# Mutating a nanobody against a RelE-family toxin

A tryptophan on a strand near the N terminus marked out the site on this target, the RelE-family toxin of a Bacteroidota toxin-antitoxin system. All structures and outcomes described here were predicted by computation, and none was tested at the bench.

Target: MKVKWAHKAKIDYVDTLSYWKDRNGSTLYPQKIDTAVLKLEKEIAANPYFLAKYNNNLNLYRRSLMRGKYYLYYHIDEYNGVITIARFRSARQIPL

Starting nanobody: EVQLVESGGGLVQAGGSLRLSCVASGIITDGDFLAWYRQPPGNERDWVATILEKKILYADSVKGRFTVSRDNAKNTLYLQMNSLEPEDTATYYCWDLDRSIWGQGTLVTVSS

Predicted complex (target, then binder):
Amino acid sequence: MKVKWAHKAKIDYVDTLSYWKDRNGSTLYPQKIDTAVLKLEKEIAANPYFLAKYNNNLNLYRRSLMRGKYYLYYHIDEYNGVITIARFRSARQIPL
Amino acid sequence: EVQLVESGGGLVQAGGSLRLSCVASGIITDGDFLAWYRQPPGNERDWVATILEKKILYADSVKGRFTVSRDNAKNTLYLQMNSLEPEDTATYYCWDLDRSIWGQGTLVTVSS
Repeated sequence: MKVKWAHKAKIDYVDTLSYWKDRNGSTLYPQKIDTAVLKLEKEIAANPYFLAKYNNNLNLYRRSLMRGKYYLYYHIDEYNGVITIARFRSARQIPL
Repeated sequence: EVQLVESGGGLVQAGGSLRLSCVASGIITDGDFLAWYRQPPGNERDWVATILEKKILYADSVKGRFTVSRDNAKNTLYLQMNSLEPEDTATYYCWDLDRSIWGQGTLVTVSS
């Protein structure tokens, strides 16, 4: 299926990378996040239901990355064959 | 179908400069998440830089030497590479997160 990113999710992601770059003074950890996100996006595109948890109230699926440190939240439009990444969040943030 | 085409690669001596271009066949805007990656010979693909709206991030290895810019009127993403080192030798790719597409790559070889 085709993967797209909502504007809020893109901002979530860039802000997370910027936060760790600024805090650590290095892009080493942001690079690890980037690698994990690219891998997970590819997995979601191939099989969006695999290992996903579903929130019925939000109509969003959730998958974790980096041993549960971060989550991608996404909507599946099977009719149009499109997956939309709605949010990228740290596991330490308040749950959606 | 949108395509990305990189160009501007070549052979350059250490200390030299190159400007890479990534031309999109569709419209790009500031809201598009665009990035440069590179793959050194025999190695995995490494992140180089990301641009979204006014925010630009650079990998530590290229900060201060490389500059990303975007010309939306030409649907083009640029990578200006200065003070090139042999370690910068790689195939350079542009990436469009919004469309989940890669370019075909352009080879940069930096000789000592």

In the starting model, the binder's CDR3 lay against that tryptophan, W5. CDR1 and CDR2 covered the target helix bearing K10, V14 and L17, while framework residues met the target's T27, D34 and L38. Below, the mutated residues are always the binder's and their contact partners the target's.

1. The first round tried L52K/D98L. L52 in CDR2 had rested on K10, I11 and V14, and D98 in CDR3 had formed a salt bridge with K10. The pair scored far below the starting design, which remained the running best. No reliable pose emerged, but putting a positive charge near K10 while removing its acidic partner was a plausible cause.

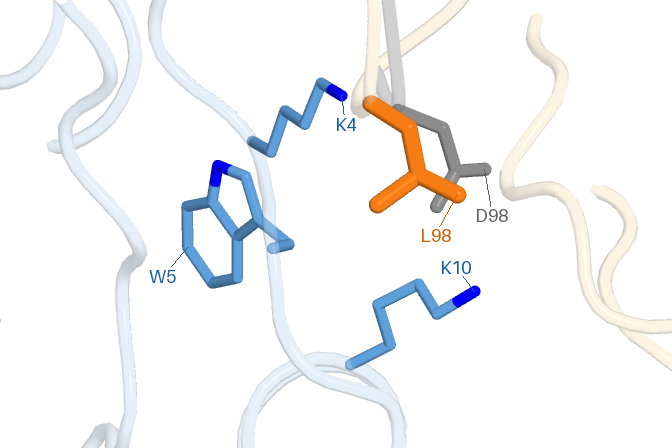
D98L overlaid on the earlier pose near target K4, W5 and K10, with the old side chain gray, the new one orange and target residues blue. In every panel, a dashed line is a polar contact in that particular model; the discussion ignores those that don't recur across predictions.

2. L57H/S100G changed a CDR2 leucine lying against L17 and S18, and a CDR3 serine that hydrogen-bonded to E41 and the V3 backbone. The calculation strongly disfavored the pair and could not place the binder with confidence. Either the more polar ring or the missing hydroxyl could have been responsible.

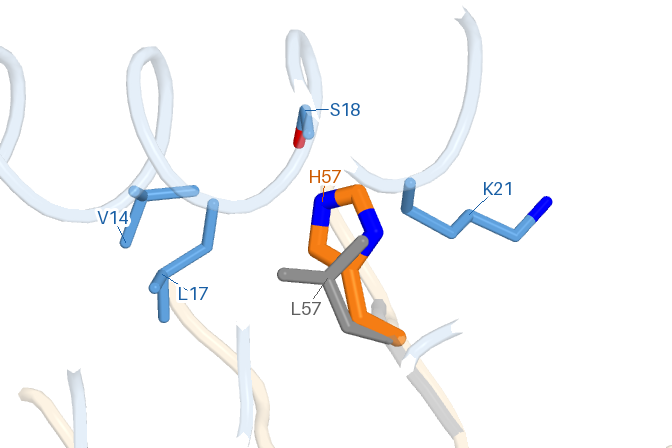
L57H overlaid on the earlier pose, with target V14, L17, S18 and K21.

3. L57T alone replaced the same leucine over L17 and S18. It was predicted to be very harmful, and left the pose uncertain. Threonine, being shorter and more polar, probably could not cover this stretch of helix as leucine had.

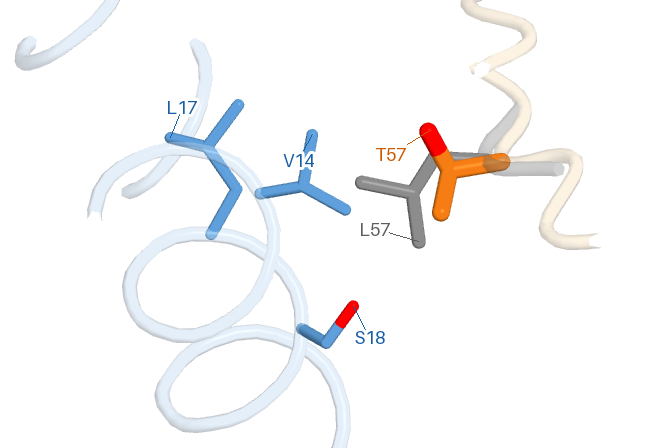
L57T overlaid on the earlier pose, with target V14, L17 and S18.

4. Y58W/S100L altered a CDR2 tyrosine that only grazed T27, along with the serine bonded to V3 and E41. The variant scored far below the running best and had no dependable pose. Leucine could not have made the hydroxyl's hydrogen bonds, though the bulkier tryptophan may also have mattered.

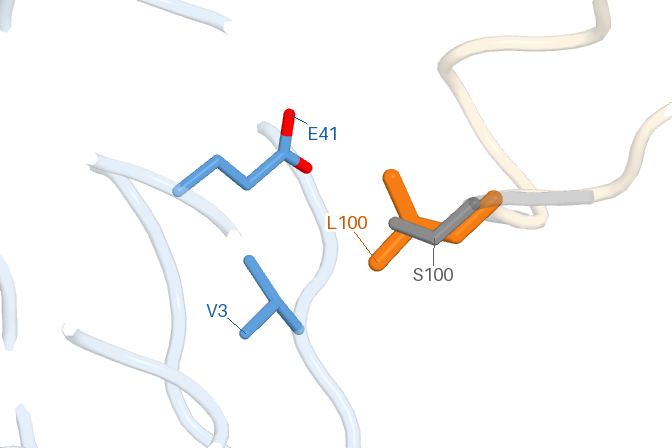
S100L beside target V3 and E41.

5. D32E/F33W enlarged neighboring CDR1 residues: D32 had brushed K10, and F33 had sat on K10, Y13 and V14. The modelled interface deteriorated. E32 stayed peripheral, while W33 kept the phenylalanine's partners and also reached L17, so the contacts did not explain the loss.

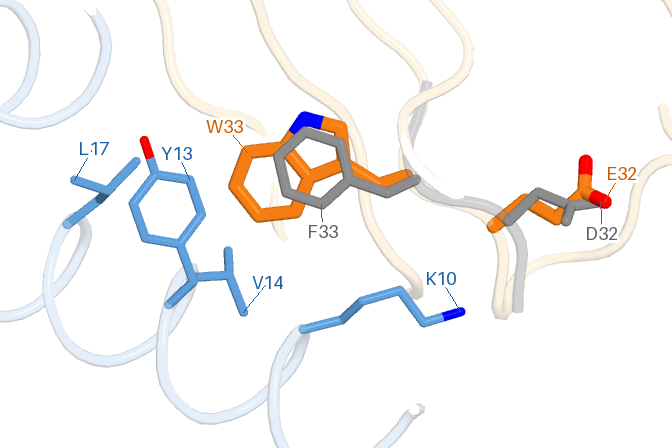
F33W and D32E with target K10, Y13, V14 and L17.

6. E53T/L97Y changed a CDR2 glutamate at the fringe of H7 and I11, and the CDR3 leucine against W5. The pair was strongly disfavored, with no trustworthy pose. Tyrosine may have been too large for the space beside W5, but its effect was not separated from that of E53T.

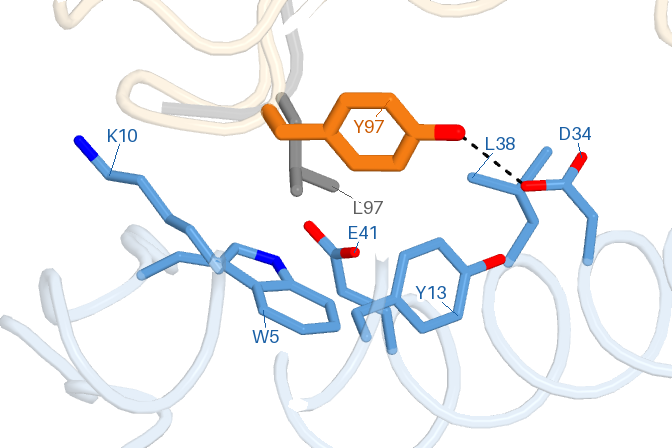
L97Y among target W5, K10, Y13, D34, L38 and E41.

7. L52P/W95L replaced the leucine on K10, I11 and V14, and a CDR3 tryptophan leaning on L38. This was predicted to be very harmful, and the binder's placement became uncertain. Proline could have distorted CDR2, and the smaller side chain at 95 could have left L38 poorly covered.

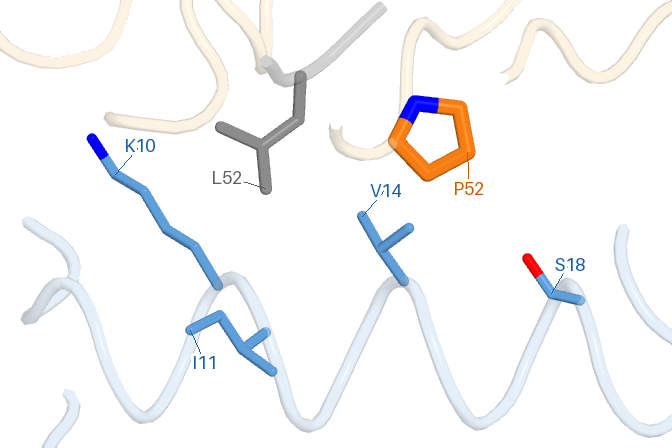
L52P near target K10, I11, V14 and S18.

8. D32N turned the aspartate at the edge of K10 into its neutral amide. It scored above the starting design and became the running best. N32 still made only glancing contact with K10, so the interface offered no clear explanation; losing the charge may have suited the loop itself.

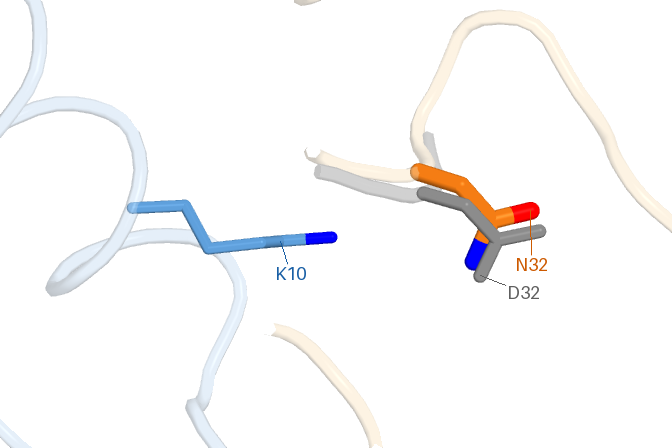
D32N beside target K10.

9. I28L/D98S combined a CDR1 position that had no lasting target contact with the aspartate salt-bridged to K10, whose backbone now also bonded to that of W5. The calculation disfavored the pair. L28 stayed out of contact, S98 kept the W5 bond and hydrogen-bonded to K10, and the binder's S100 lost its bond to V3. That loss or the missing salt bridge might have been the cost, but neither mutation was isolated.

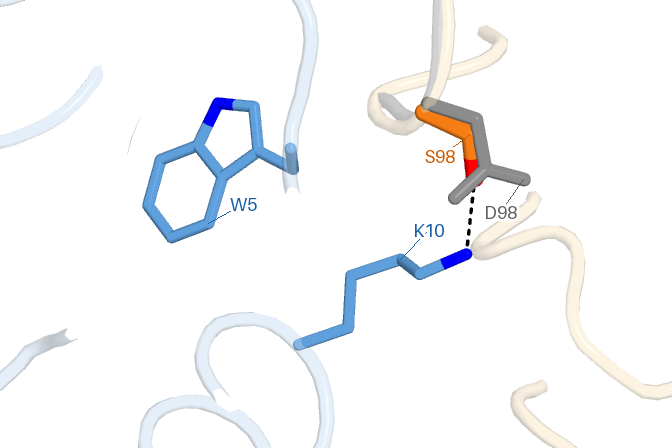
D98S with target W5 and K10.

10. L52K/S100P changed the leucine covering K10, I11 and V14, and the serine engaging V3 and E41. The variant fell far below the running best, without a credible pose. Lysine probably suited the partly hydrophobic, partly positive patch poorly, and proline offered neither a hydroxyl nor a backbone NH.

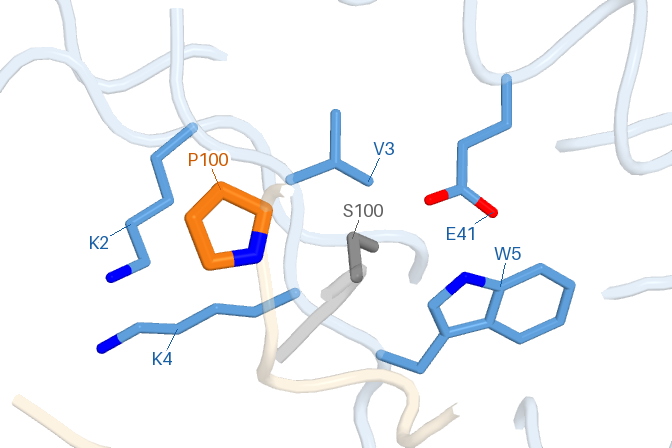
S100P overlaid on the earlier pose, with target K2, V3, K4, W5 and E41.

11. In L57M/S100V, the leucine had spanned L17, S18 and K21, and the serine had bonded to V3 and E41. The pair was predicted to be harmful. M57 kept the same partners, whereas V100 touched V3 without either hydrogen bond, making it the likelier cause. The binder's K63 also came close to the target's like-charged K21.

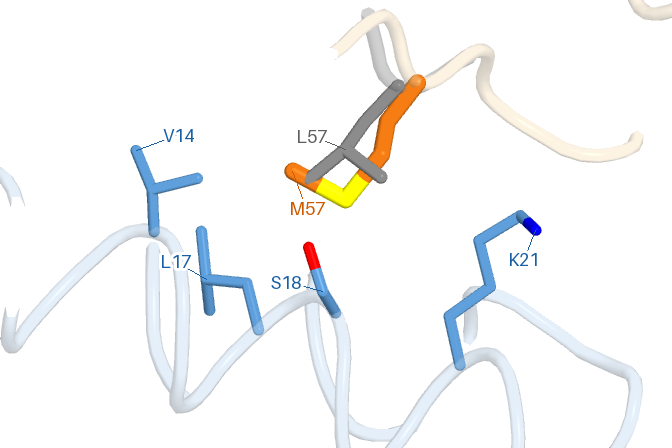
L57M against target V14, L17, S18 and K21.

12. A59H/S100L replaced a CDR2 alanine that skimmed T27 and, again, the serine held by V3 and E41. The modelled interface deteriorated sharply. H59 gained a hydrogen bond to Q31, L100 kept only nonpolar contact with V3, and the binder's K63 again approached K21. The serine's lost bonds may have outweighed the new one.

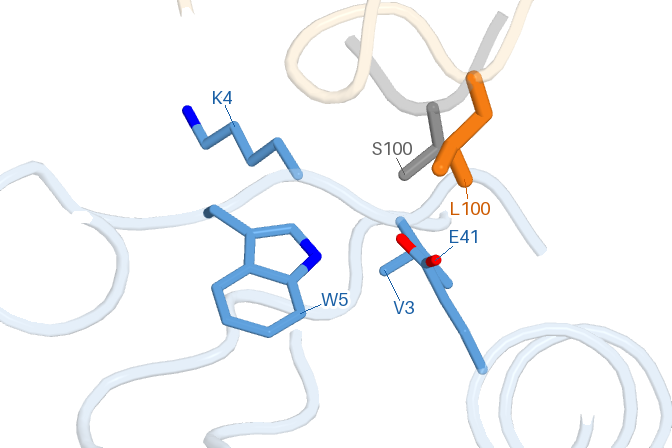
S100L with target V3, K4, W5 and E41.

13. L52F/D98S changed the leucine on K10, I11 and V14, and the aspartate that engaged K10 and the W5 backbone. The calculation favored the pair, which joined D32N in the running best. F52 kept the leucine's partners and added H7, while S98 hydrogen-bonded to K10 and W5. The binder's W47 exchanged D34 for Q31, and its S100 lost the V3 bond. Since D98S had also appeared in round 9, the broader aromatic surface at 52 seemed the likelier source of the gain, though it was not tested alone.

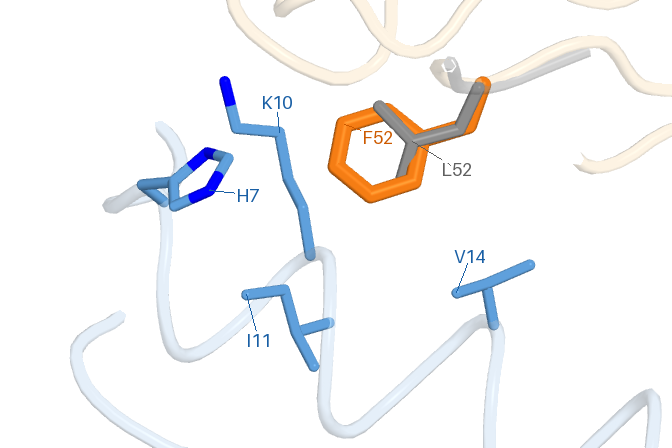
L52F against target H7, K10, I11 and V14.

14. I28L/G31N lay wholly in CDR1, where I28 had no persistent partner and G31 bonded to K10 through its backbone. The modelled interface improved, and both mutations were carried forward. N31 kept the backbone bond and added hydrogen bonds to H7 and K10, a plausible reason for the gain, as L28 still made no steady contact. Elsewhere in the binder, Y58 gained a backbone bond to T27, W47 regained D34, and F52 slipped off H7.

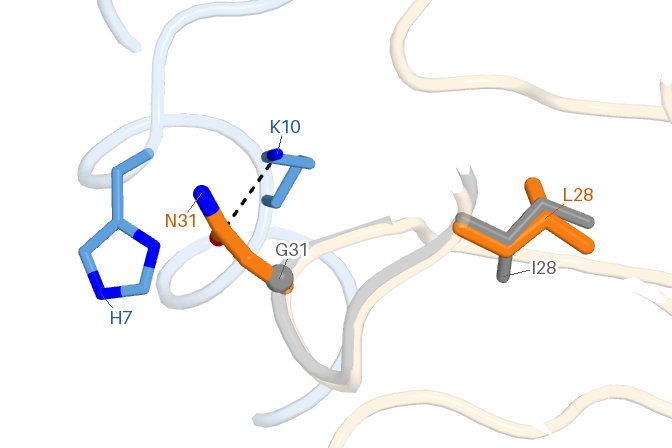
G31N and I28L with target H7 and K10.

15. W95K/S100I replaced the tryptophan on L38 and the serine that touched V3 and bonded to E41. It scored far below the running best. K95 still reached L38 and formed a salt bridge with E41, while I100 lay against V3 and E41 with no hydrogen bond. The new ion pair apparently could not make up for losing the ring and the hydroxyl together.

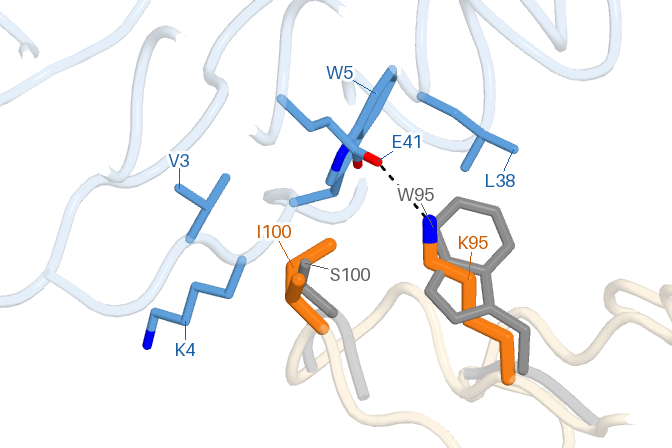
S100I and W95K among target V3, K4, W5, L38 and E41.

16. L97E/S100N changed a leucine by then nestled among W5, K10 and Y13, plus the serine at V3 and E41. The pair was predicted to be very harmful and gave no reliable pose. Burying a carboxylate between aromatic residues was probably costly, and asparagine may not have matched serine's geometry.

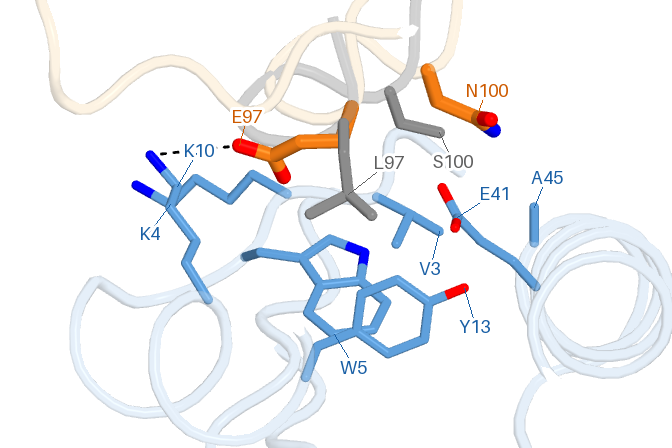
L97E and S100N with target V3, K4, W5, K10, Y13, E41 and A45.

17. F33S alone exchanged the ring lying on K10, Y13 and V14 for a small polar group. It was disfavored by the calculation. S33 scarcely reached K10 and V14, and the binder's N31 lost its side-chain bonds to H7 and K10. This suggested that the ring both covered the helix and helped position CDR1.

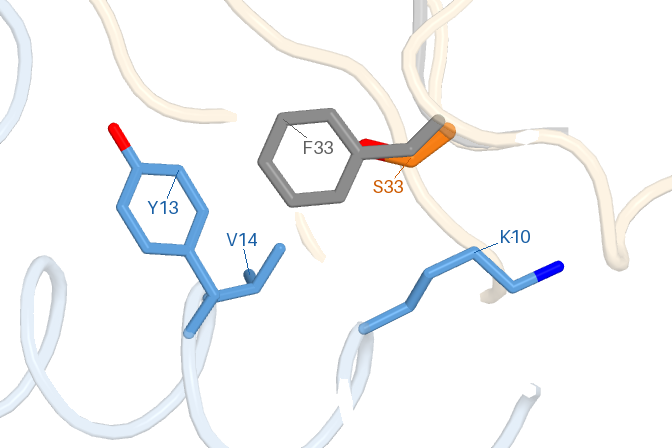
F33S near target K10, Y13 and V14.

18. T29S/S98D changed a CDR1 threonine with no regular target contact, and the serine bonded to K10 and the W5 backbone. The variant scored below the running best. S29 stayed uninvolved, and D98 recovered the K10 salt bridge but lost the W5 bond, while the binder's S100 regained its bond to V3. Backbone pairing with W5 may have mattered more than charge here, although aspartate had supported that pairing earlier and T29S could have contributed.

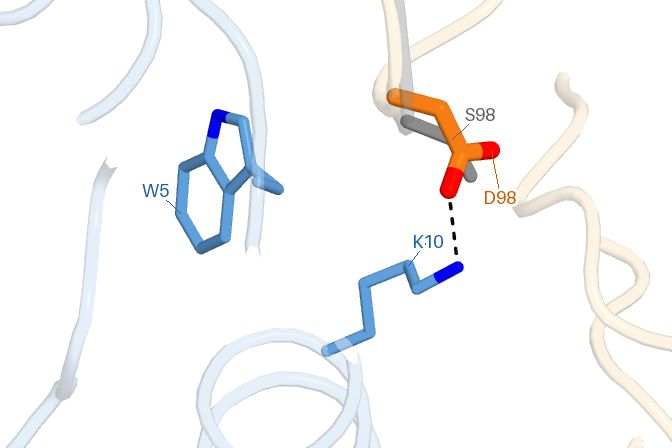
S98D beside target W5 and K10.

19. Y58F/S100D altered the tyrosine whose backbone bonded to T27, and the serine contacting V3 and E41. The modelled interface deteriorated greatly. F58 only grazed T27, D100 held no steady contact, and the binder's S98 lost its bond to W5. Repulsion between D100 and the target's E41 could have displaced CDR3, though a role for Y58F was not excluded.

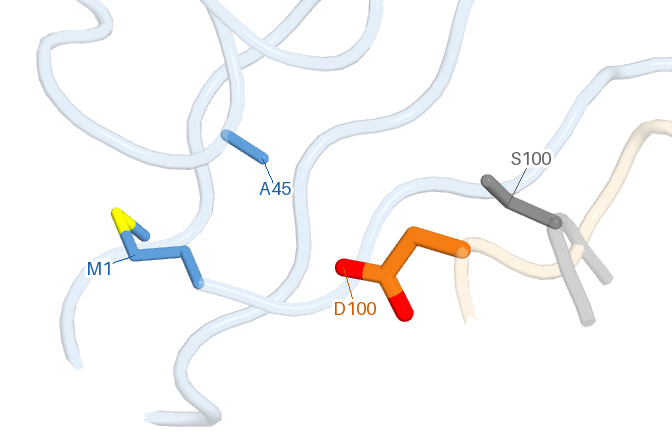
S100D with the earlier binder overlaid on the new pose, showing target M1 and A45.

The best design overall came from round 14 and carried I28L/G31N/D32N/L52F/D98S. It scored far above the start, and its interface was predicted with confidence.

Final nanobody: EVQLVESGGGLVQAGGSLRLSCVASGILTDNNFLAWYRQPPGNERDWVATIFEKKILYADSVKGRFTVSRDNAKNTLYLQMNSLEPEDTATYYCWDLSRSIWGQGTLVTVSS

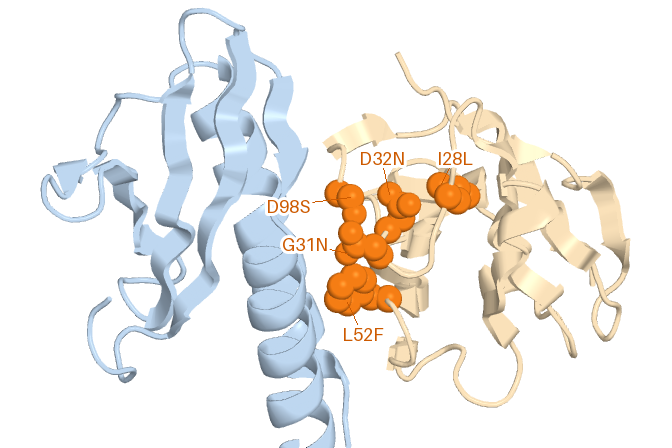
The whole final complex, with the target pale blue, the binder pale orange and side chains that differ from the start as orange spheres.

Taken together, the predictions favored hydrophobic cover for the target helix running through K10 and L17, supplied by phenylalanines at binder positions 33 and 52 and a leucine at 57. Single mutations to small polar residues were disfavored at both 33 and 57. Around the target's K10, the preferred design used neutral hydrogen-bonding groups, asparagine at 31 and serine at 98, and needed no salt bridge. Asparagine also scored above aspartate at nearby binder position 32.

In CDR3, the predictions favored keeping L97 against W5, W95 against L38, and the small hydroxyl of S100 beside E41. Every variant that replaced one of these scored lower, although each carried a second mutation. The binder's framework residues Y37, W47, D60 and W102 covered the target from S26 to L38 and were never varied. On the evidence of the paired mutations, the things to avoid in the binder were lysine or proline at 52, charges at 95 or 97, and hydrophobic or acidic side chains at 100.